Designing a minibinder against a Bacteroidales sigma-70 family protein

The binder covers a mostly helical surface of its target, RNA polymerase sigma-70 factor expansion family 1 from Bacteroidales, where nonpolar side chains lie among charged ones. Every structure and every effect on binding described here comes from a model's predictions, not from measurement.

Target sequence: MRKPRNVTDSNMTFDNIYSEYYQRCFLFAKSYLHDEMLSKDIVSEAMITLWTTMKTEEVDNVRAFLMTVVKNQSLNHLRNEHLRMEARENILNDELYELDFRISSLDACNPTDIFSEEIDRIVNRTLDTLPLQTRNVFRMSRYENKSIKEIADALNISVKGVDYHISKALKALRVSLKDYLYLFFF

Starting binder, 68 residues: EDEYLESLLESFDDVVRRRERGDGDEGEITRELYDILVQTMMFLFFTDDEEDEDRAVELIIDILPALR

The two are predicted to dock like this:
Amino acid sequence: MRKPRNVTDSNMTFDNIYSEYYQRCFLFAKSYLHDEMLSKDIVSEAMITLWTTMKTEEVDNVRAFLMTVVKNQSLNHLRNEHLRMEARENILNDELYELDFRISSLDACNPTDIFSEEIDRIVNRTLDTLPLQTRNVFRMSRYENKSIKEIADALNISVKGVDYHISKALKALRVSLKDYLYLFFF
Amino acid sequence: EDEYLESLLESFDDVVRRRERGDGDEGEITRELYDILVQTMMFLFFTDDEEDEDRAVELIIDILPALR
Repeated sequence: MRKPRNVTDSNMTFDNIYSEYYQRCFLFAKSYLHDEMLSKDIVSEAMITLWTTMKTEEVDNVRAFLMTVVKNQSLNHLRNEHLRMEARENILNDELYELDFRISSLDACNPTDIFSEEIDRIVNRTLDTLPLQTRNVFRMSRYENKSIKEIADALNISVKGVDYHISKALKALRVSLKDYLYLFFF
Repeated sequence: EDEYLESLLESFDDVVRRRERGDGDEGEITRELYDILVQTMMFLFFTDDEEDEDRAVELIIDILPALR
């Protein structure tokens, strides 16, 4: 078991940071770039930038630093790809629109806290605020993979009632998940 | 818009099928699932179509257990 403390020397701190964040940074970059090798290169450069910066400065938020560098370099590559795509004789509007969507979403992104554990916590907390039956219906549908008819039979309610509960749960989840992202992106 | 979300759904289905077959490295599967999760969260934030929002939320909810 590794000793769980803040690292006390710069080499040990960097090695721990590299091990903890490399994969997360890589997956973030790849989700936008759709290019494994480019993503590896961008993350490696971000790690070098962090290491160099740590030699002369205290970095207060390592995650924010790394994700900001990765975000900015990924944006540069996507914008260059957009320029190349616009120059193509037979460009399809859907292809250009998809790239524009990635650029716009990444540009607006504050990438410091997109983690599956936090998203999972928000989902569970949101479901816990719902009326018991609404929560039960949604869990049966998504976590137990029961059909609307199976849920209606199990709970002795109408199919329309099941649909109503699912819609209420989805609305609450949309609000909570979008609020989470809004707080981190603006 | 619809084409992007359909691509995410297809990617998730493909990853799940490969995992069920035991096809591929578990670390690679986890990386692919996380990639789909992030892209779906971004899509949810920027789309303004309620039906697409509901579908994105459903996908997010389905991915989370697969990441555990």

At the start, the binder's second helix lays L37, M41, L44 and F45 against target I119, L177, L181 and their neighbors. Its third helix places V57, I61 and L64 along a stretch including target L170, F138 and V123, while its acidic residues pair with target R142, R174 and K178. Each candidate mutates the binder and is compared with the parent sequence, the best design so far.

Candidate 1. What happens when E50W and V57W put two tryptophans on the third helix? Prediction: the candidate ranks far lower, and the model cannot place it reliably. In the parent, E50 forms a salt bridge with target R174, and V57 nestles among target L170, L173, R174 and L177. Lost charge pairing and crowding are both plausible causes.

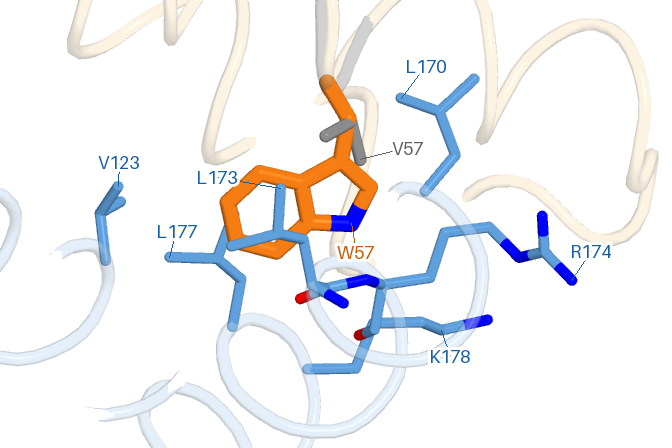
V57W laid onto the parent's pose near target L170, L173, R174 and L177, with the old side chain gray, the new one orange and target residues blue. Throughout, dashed lines are the polar contacts of just the one model drawn; the text counts only contacts that most of the models share.

Candidate 2. How does the binder respond to E3H and L37Q? Prediction: the pair is harmless, and the parent stays. Position 3 has no lasting target contact either way. Q37 touches target I119, as leucine does, and hydrogen-bonds to target S116, while binder E58 gains a salt bridge to target R142. Position 37 seems able to accommodate a polar tip.

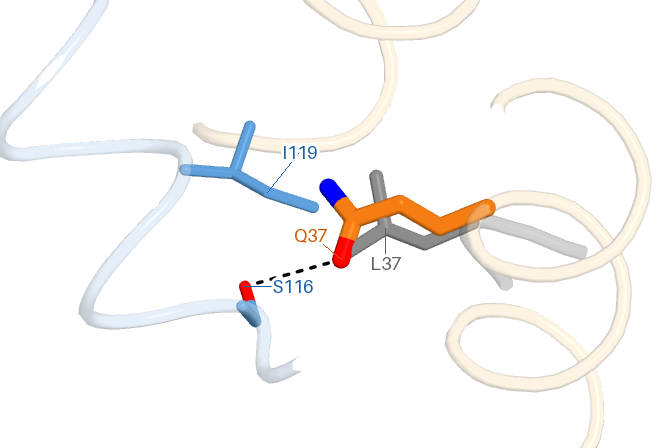
L37Q beside target S116 and I119.

Candidate 3. What comes of replacing two charges through E50I and R68L? Prediction: the calculation disfavors it. I50 still rests against target R174 and L68 against target D120, but both salt bridges are gone. Nonpolar contact appears to be a poor substitute for charge pairing at one or both sites.

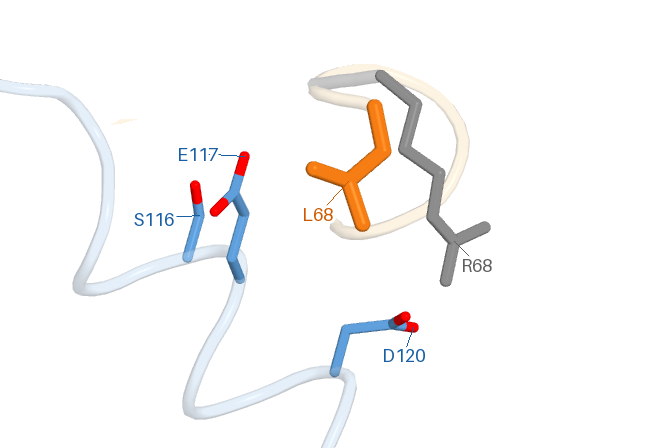
R68L near target S116, E117 and D120.

Candidate 4. Where do Y34Q and V57I leave the design? Prediction: it outperforms the parent in silico and becomes the new parent sequence. Y34 only grazes target I114, F115 and S116, and Q34 grazes just S116. I57 keeps valine's partners, target L170, L173, R174 and L177. Its extra carbon may fill that site more snugly, though either mutation could account for the gain.

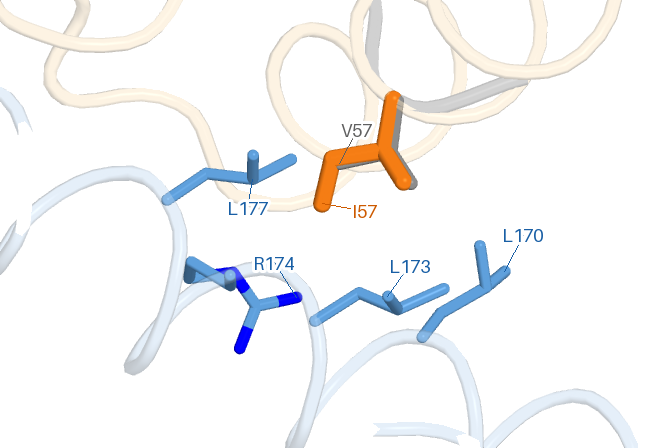
V57I among target L170, L173, R174 and L177.

Candidate 5. What do L37N and M42F do on the second helix? Prediction: the candidate is expected to bind worse. F42 keeps methionine's contact with target F185 and adds target F28 and I114, and binder R68 regains a salt bridge to target D120. However, N37 only brushes target S116, which leucine sits against. Since glutamine is tolerated here, asparagine may simply be too short, although F42 could also be responsible.

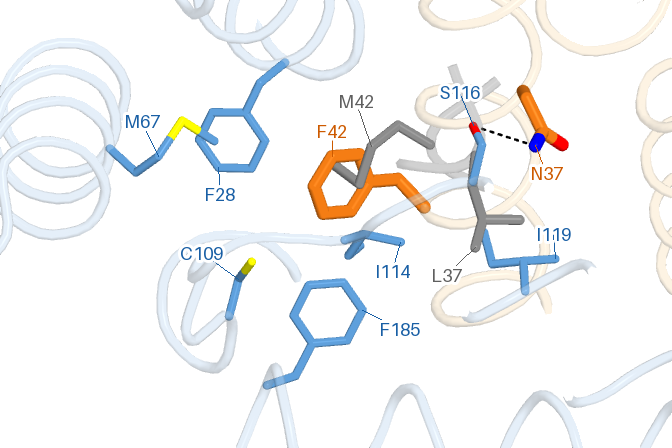
M42F and L37N with target F28, I114, S116, I119 and F185.

Candidate 6. How do V38Q, Q39N and I61V fare together? Prediction: they are favored by the calculation, and all three enter the parent sequence. Q38 reaches target I114, where valine has no regular partner, while position 39 stays out of contact. The smaller V61 keeps target F138, R142 and Y143 but gives up V123, and binder F45 loses target Y182. The new contact or an easier fit at 61 might explain the gain.

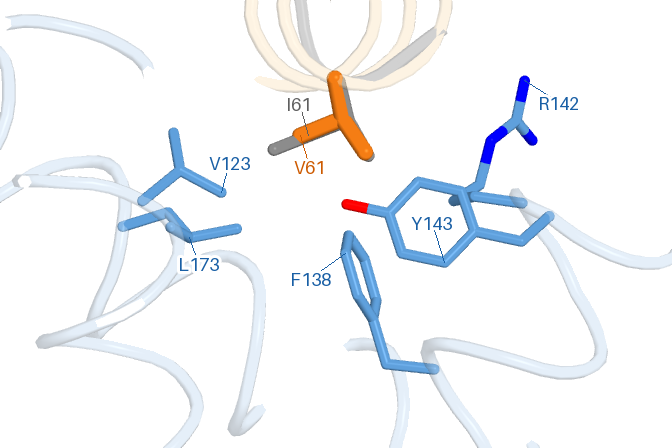
I61V near target V123, F138, R142 and Y143.

Candidate 7. What is the effect of F45A, E58D and L64M? Prediction: the design underperforms by a wide margin in silico. Among the target's residues, A45 loses F186, D58 loses L170 while still pairing with R142, and M64 loses V123. Binder D62 also loses its salt bridge to target R142. A new backbone hydrogen bond from binder T47 to target K178 apparently cannot offset the thinner packing.

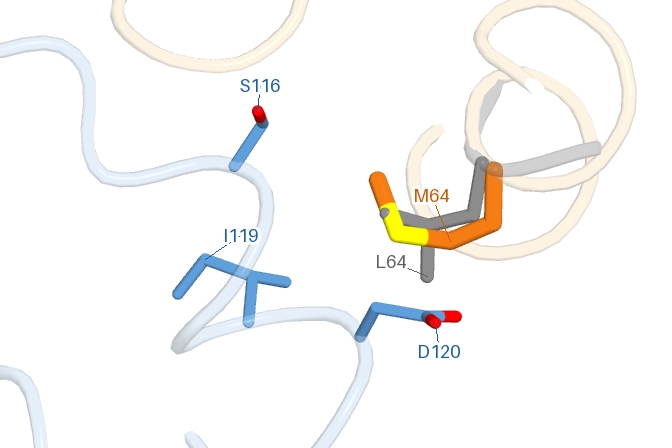
L64M beside target S116, I119 and D120.

Candidate 8. What follows from D35I and I60R? Prediction: the pair is very harmful, leaving no dependable model of the complex. In the parent, D35 has no consistent partner, and I60 lightly touches target I119 and L177. A long, charged arginine may be hard to house beside those nonpolar residues, but this is only an inference from the parent's structure.

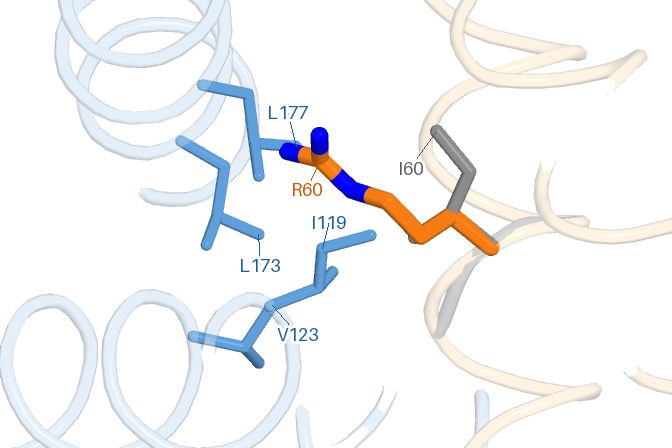
I60R laid onto the parent's pose near target I119, V123, L173 and L177.

Candidate 9. How does the calculation treat Y4I and F45M? Prediction: the ranking is about the same, so neither is kept. Position 4 remains clear of the target. M45 holds target L181 and F185, though it loses phenylalanine's contact with F186. A flexible nonpolar chain seems an adequate stand-in for the ring.

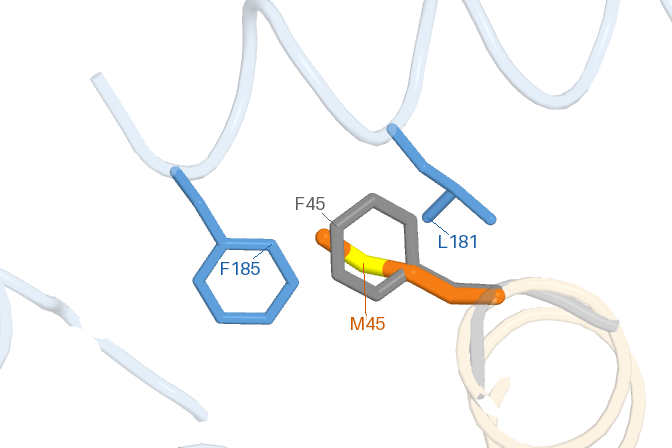
F45M against target L181 and F185.

Candidate 10. What do E50V and D62Y mean for binding? Prediction: the candidate is expected to bind much worse. V50 scarcely reaches target R174, and Y62 lies against target R142, where both original acids form salt bridges. As in candidate 3, the result suggests that the target's charges are best met by opposite charges.

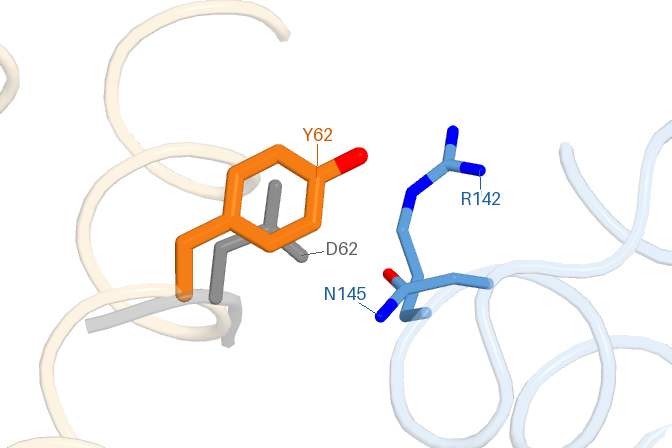
D62Y near target R142 and N145.

Candidate 11. What difference do Q38L and F45I make? Prediction: the calculation is essentially indifferent, and the parent stays. L38 touches target I114 as glutamine does, and I45 retains target L181, F185 and F186, although binder L37 loses target I119. Position 45 again appears to need nonpolar bulk more than aromatic character.

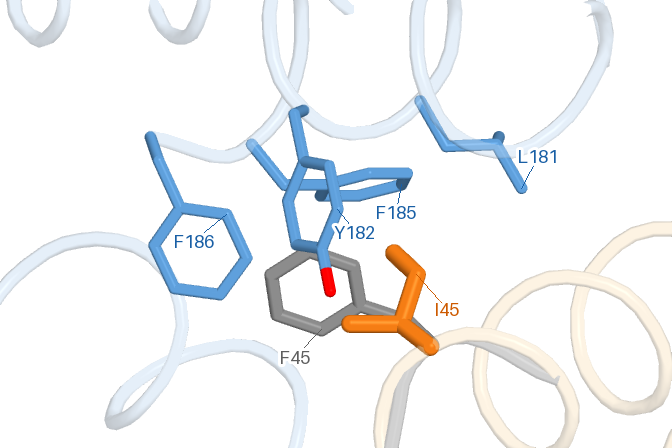
F45I with target L181, Y182, F185 and F186.

Candidate 12. How do the larger side chains of F46W and E58W fare? Prediction: the candidate ranks lower. Position 46 has no stable contact before or after. W58 keeps target R142 and L170 and adds F138 and I166, but it cannot form glutamate's salt bridge to R142. Binder I57 also loses target L177. The broader contact may come at the expense of charge pairing and neighboring fit.

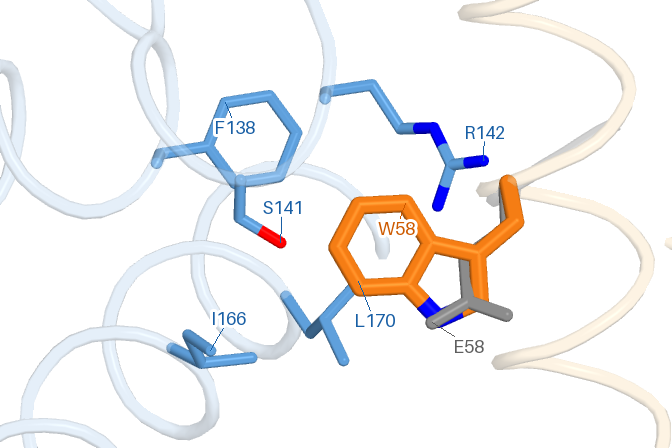
E58W among target F138, R142, I166 and L170.

Candidate 13. What happens when R31L and D35L put leucines at two positions without regular target contacts? Prediction: they are neither helpful nor harmful, and are not retained. The binder shifts, with L31 meeting target R24 and L35 meeting target L27 and F28. Binder Y4, E28 and E32 also gain partners. A larger footprint need not mean stronger predicted binding.

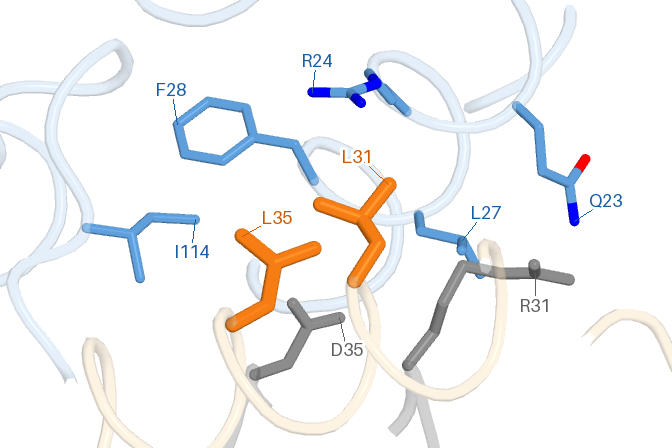
D35L and R31L near target Q23, R24, L27 and F28.

Candidate 14. Where does a binder with R31S and I57M rank? Prediction: it ranks below the parent. S31, like arginine, has no lasting partner, and M57 keeps target L170, L173, R174 and L177. The binder moves, however: Q34 gains a hydrogen bond to target D113, while Q38 loses target I114 and E50 no longer packs against target R174. A compact, branched residue at 57 may seat the helix better than flexible methionine.

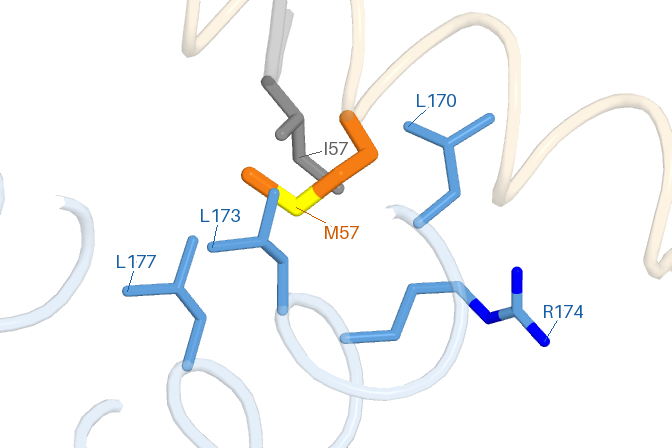
I57M among target L170, L173, R174 and L177.

Candidate 15. What results from E3S and E58D? Prediction: the pair is harmful. Position 3 stays off the interface, making the shorter acid the likelier cause. D58 still pairs with target R142 but loses L170, and binder D62 loses its salt bridge to R142, both as in candidate 7. Binder I57 also loses target L177, despite small contact gains elsewhere. Glutamate's length seems to matter along with its charge.

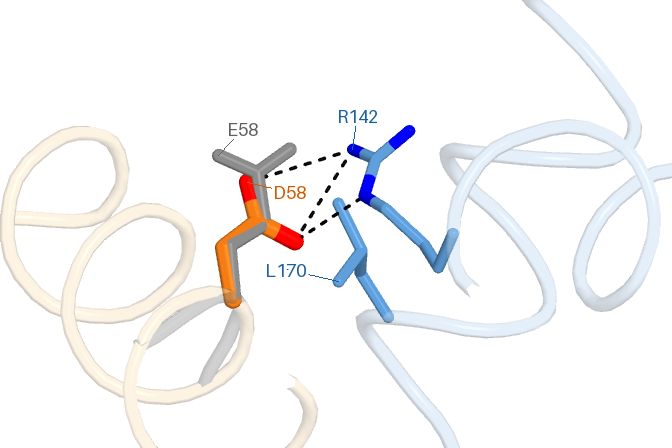
E58D beside target R142 and L170.

Candidate 16. How do the polar mutations M41E and F46N play out? Prediction: they are harmless but bring no gain, so the parent stays. E41 keeps target I119 and L181 and loses L177. Unlike phenylalanine, N46 engages the target, hydrogen-bonding to the backbone of L27, and binder Q38 adds a hydrogen bond to target R24. These bonds may offset the acid's cost, or methionine may contribute little.

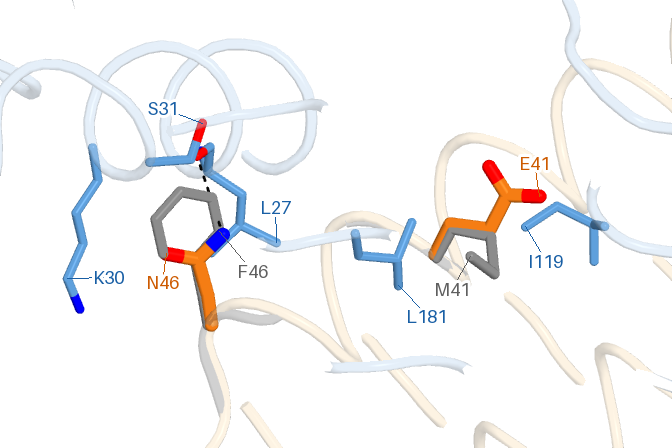
M41E and F46N with target L27, I119 and L181.

Candidate 17. What do M41A and M42R bring? Prediction: the calculation favors them, and both join the parent sequence. A41 keeps target L181 and trades I119 and L177 for F115, while R42 preserves methionine's contact with target F185. The binder shifts so that L37, L44 and F45 gain target F115, L181 and Y182, respectively, though L37 loses target I119 and Q38 loses target I114. Alanine may let the helix settle closer, but its effect cannot be separated from arginine's.

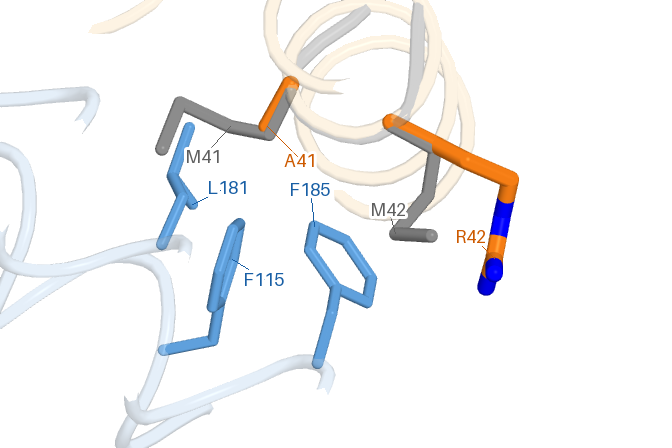
M41A and M42R near target F115, L181 and F185.

Candidate 18. What is the result of A41D, L44H and V61I? Prediction: the candidate is strongly disfavored, and its placement on the target is uncertain. In the parent, A41 touches target F115 and L181, L44 touches target L177 and L181, and V61 touches target F138, R142 and Y143. Earlier parents accommodate I61, so suspicion falls on the two polar residues, which may be costly to bury together on a nonpolar patch.

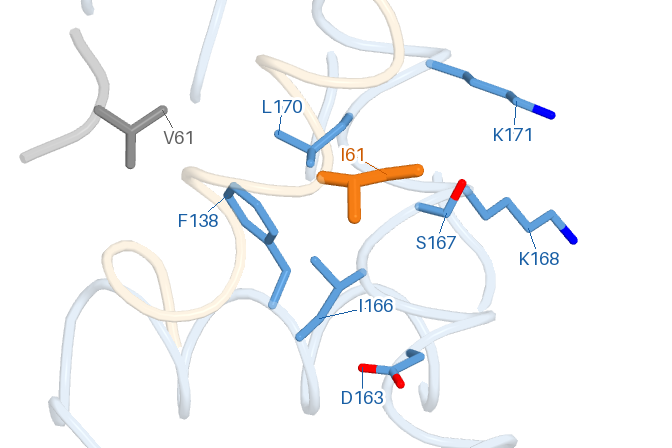
V61I laid onto the parent's pose, with target F138, I166 and L170.

The best design is candidate 17, which carries Y34Q, V38Q, Q39N, M41A, M42R, V57I and I61V. It ranks far higher than the starting binder, and its interface is modelled with confidence.

Final binder: EDEYLESLLESFDDVVRRRERGDGDEGEITRELQDILQNTARFLFFTDDEEDEDRAIELIVDILPALR

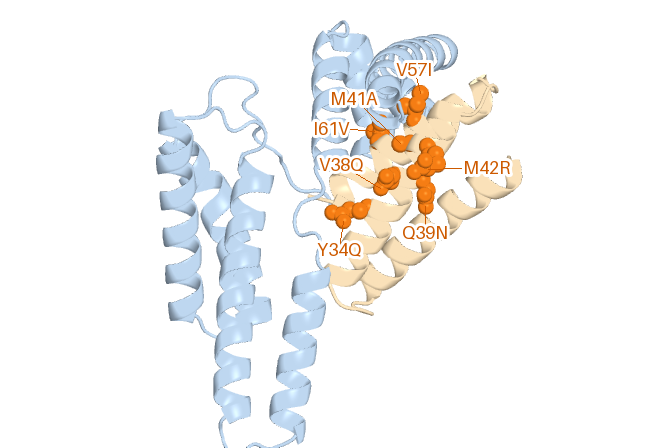
The final complex, with the target pale blue, the binder pale orange and the side chains that differ from the start as orange spheres.

The predictions favor a binder with well-fitted nonpolar residues and complementary charges around them, though every candidate combines mutations, so preferences at single positions are inferred. On the third helix, they favor compact, branched side chains: isoleucine at 57 against target L170, L173 and L177, valine at 61 against target F138 and Y143, and leucine at 64 against target I119 and V123. On the second helix, leucine or glutamine serves at 37, and the best design has a small alanine at 41, arginine at 42 and leucine at 44. Position 45 takes phenylalanine, methionine or isoleucine against target L181 and F185.

The favored charges are acids at binder positions 50, 53 and 54 facing target R174, glutamate at 58 and aspartate at 62 beside target R142, and arginine at 68 opposite target D120. The calculations argue against trading these salt bridges for nonpolar contact, shortening the acid at 58, placing tryptophan or methionine at 57, introducing arginine at 60, or making 41 and 44 polar together. Extra contacts alone do not reliably improve predicted binding to this target.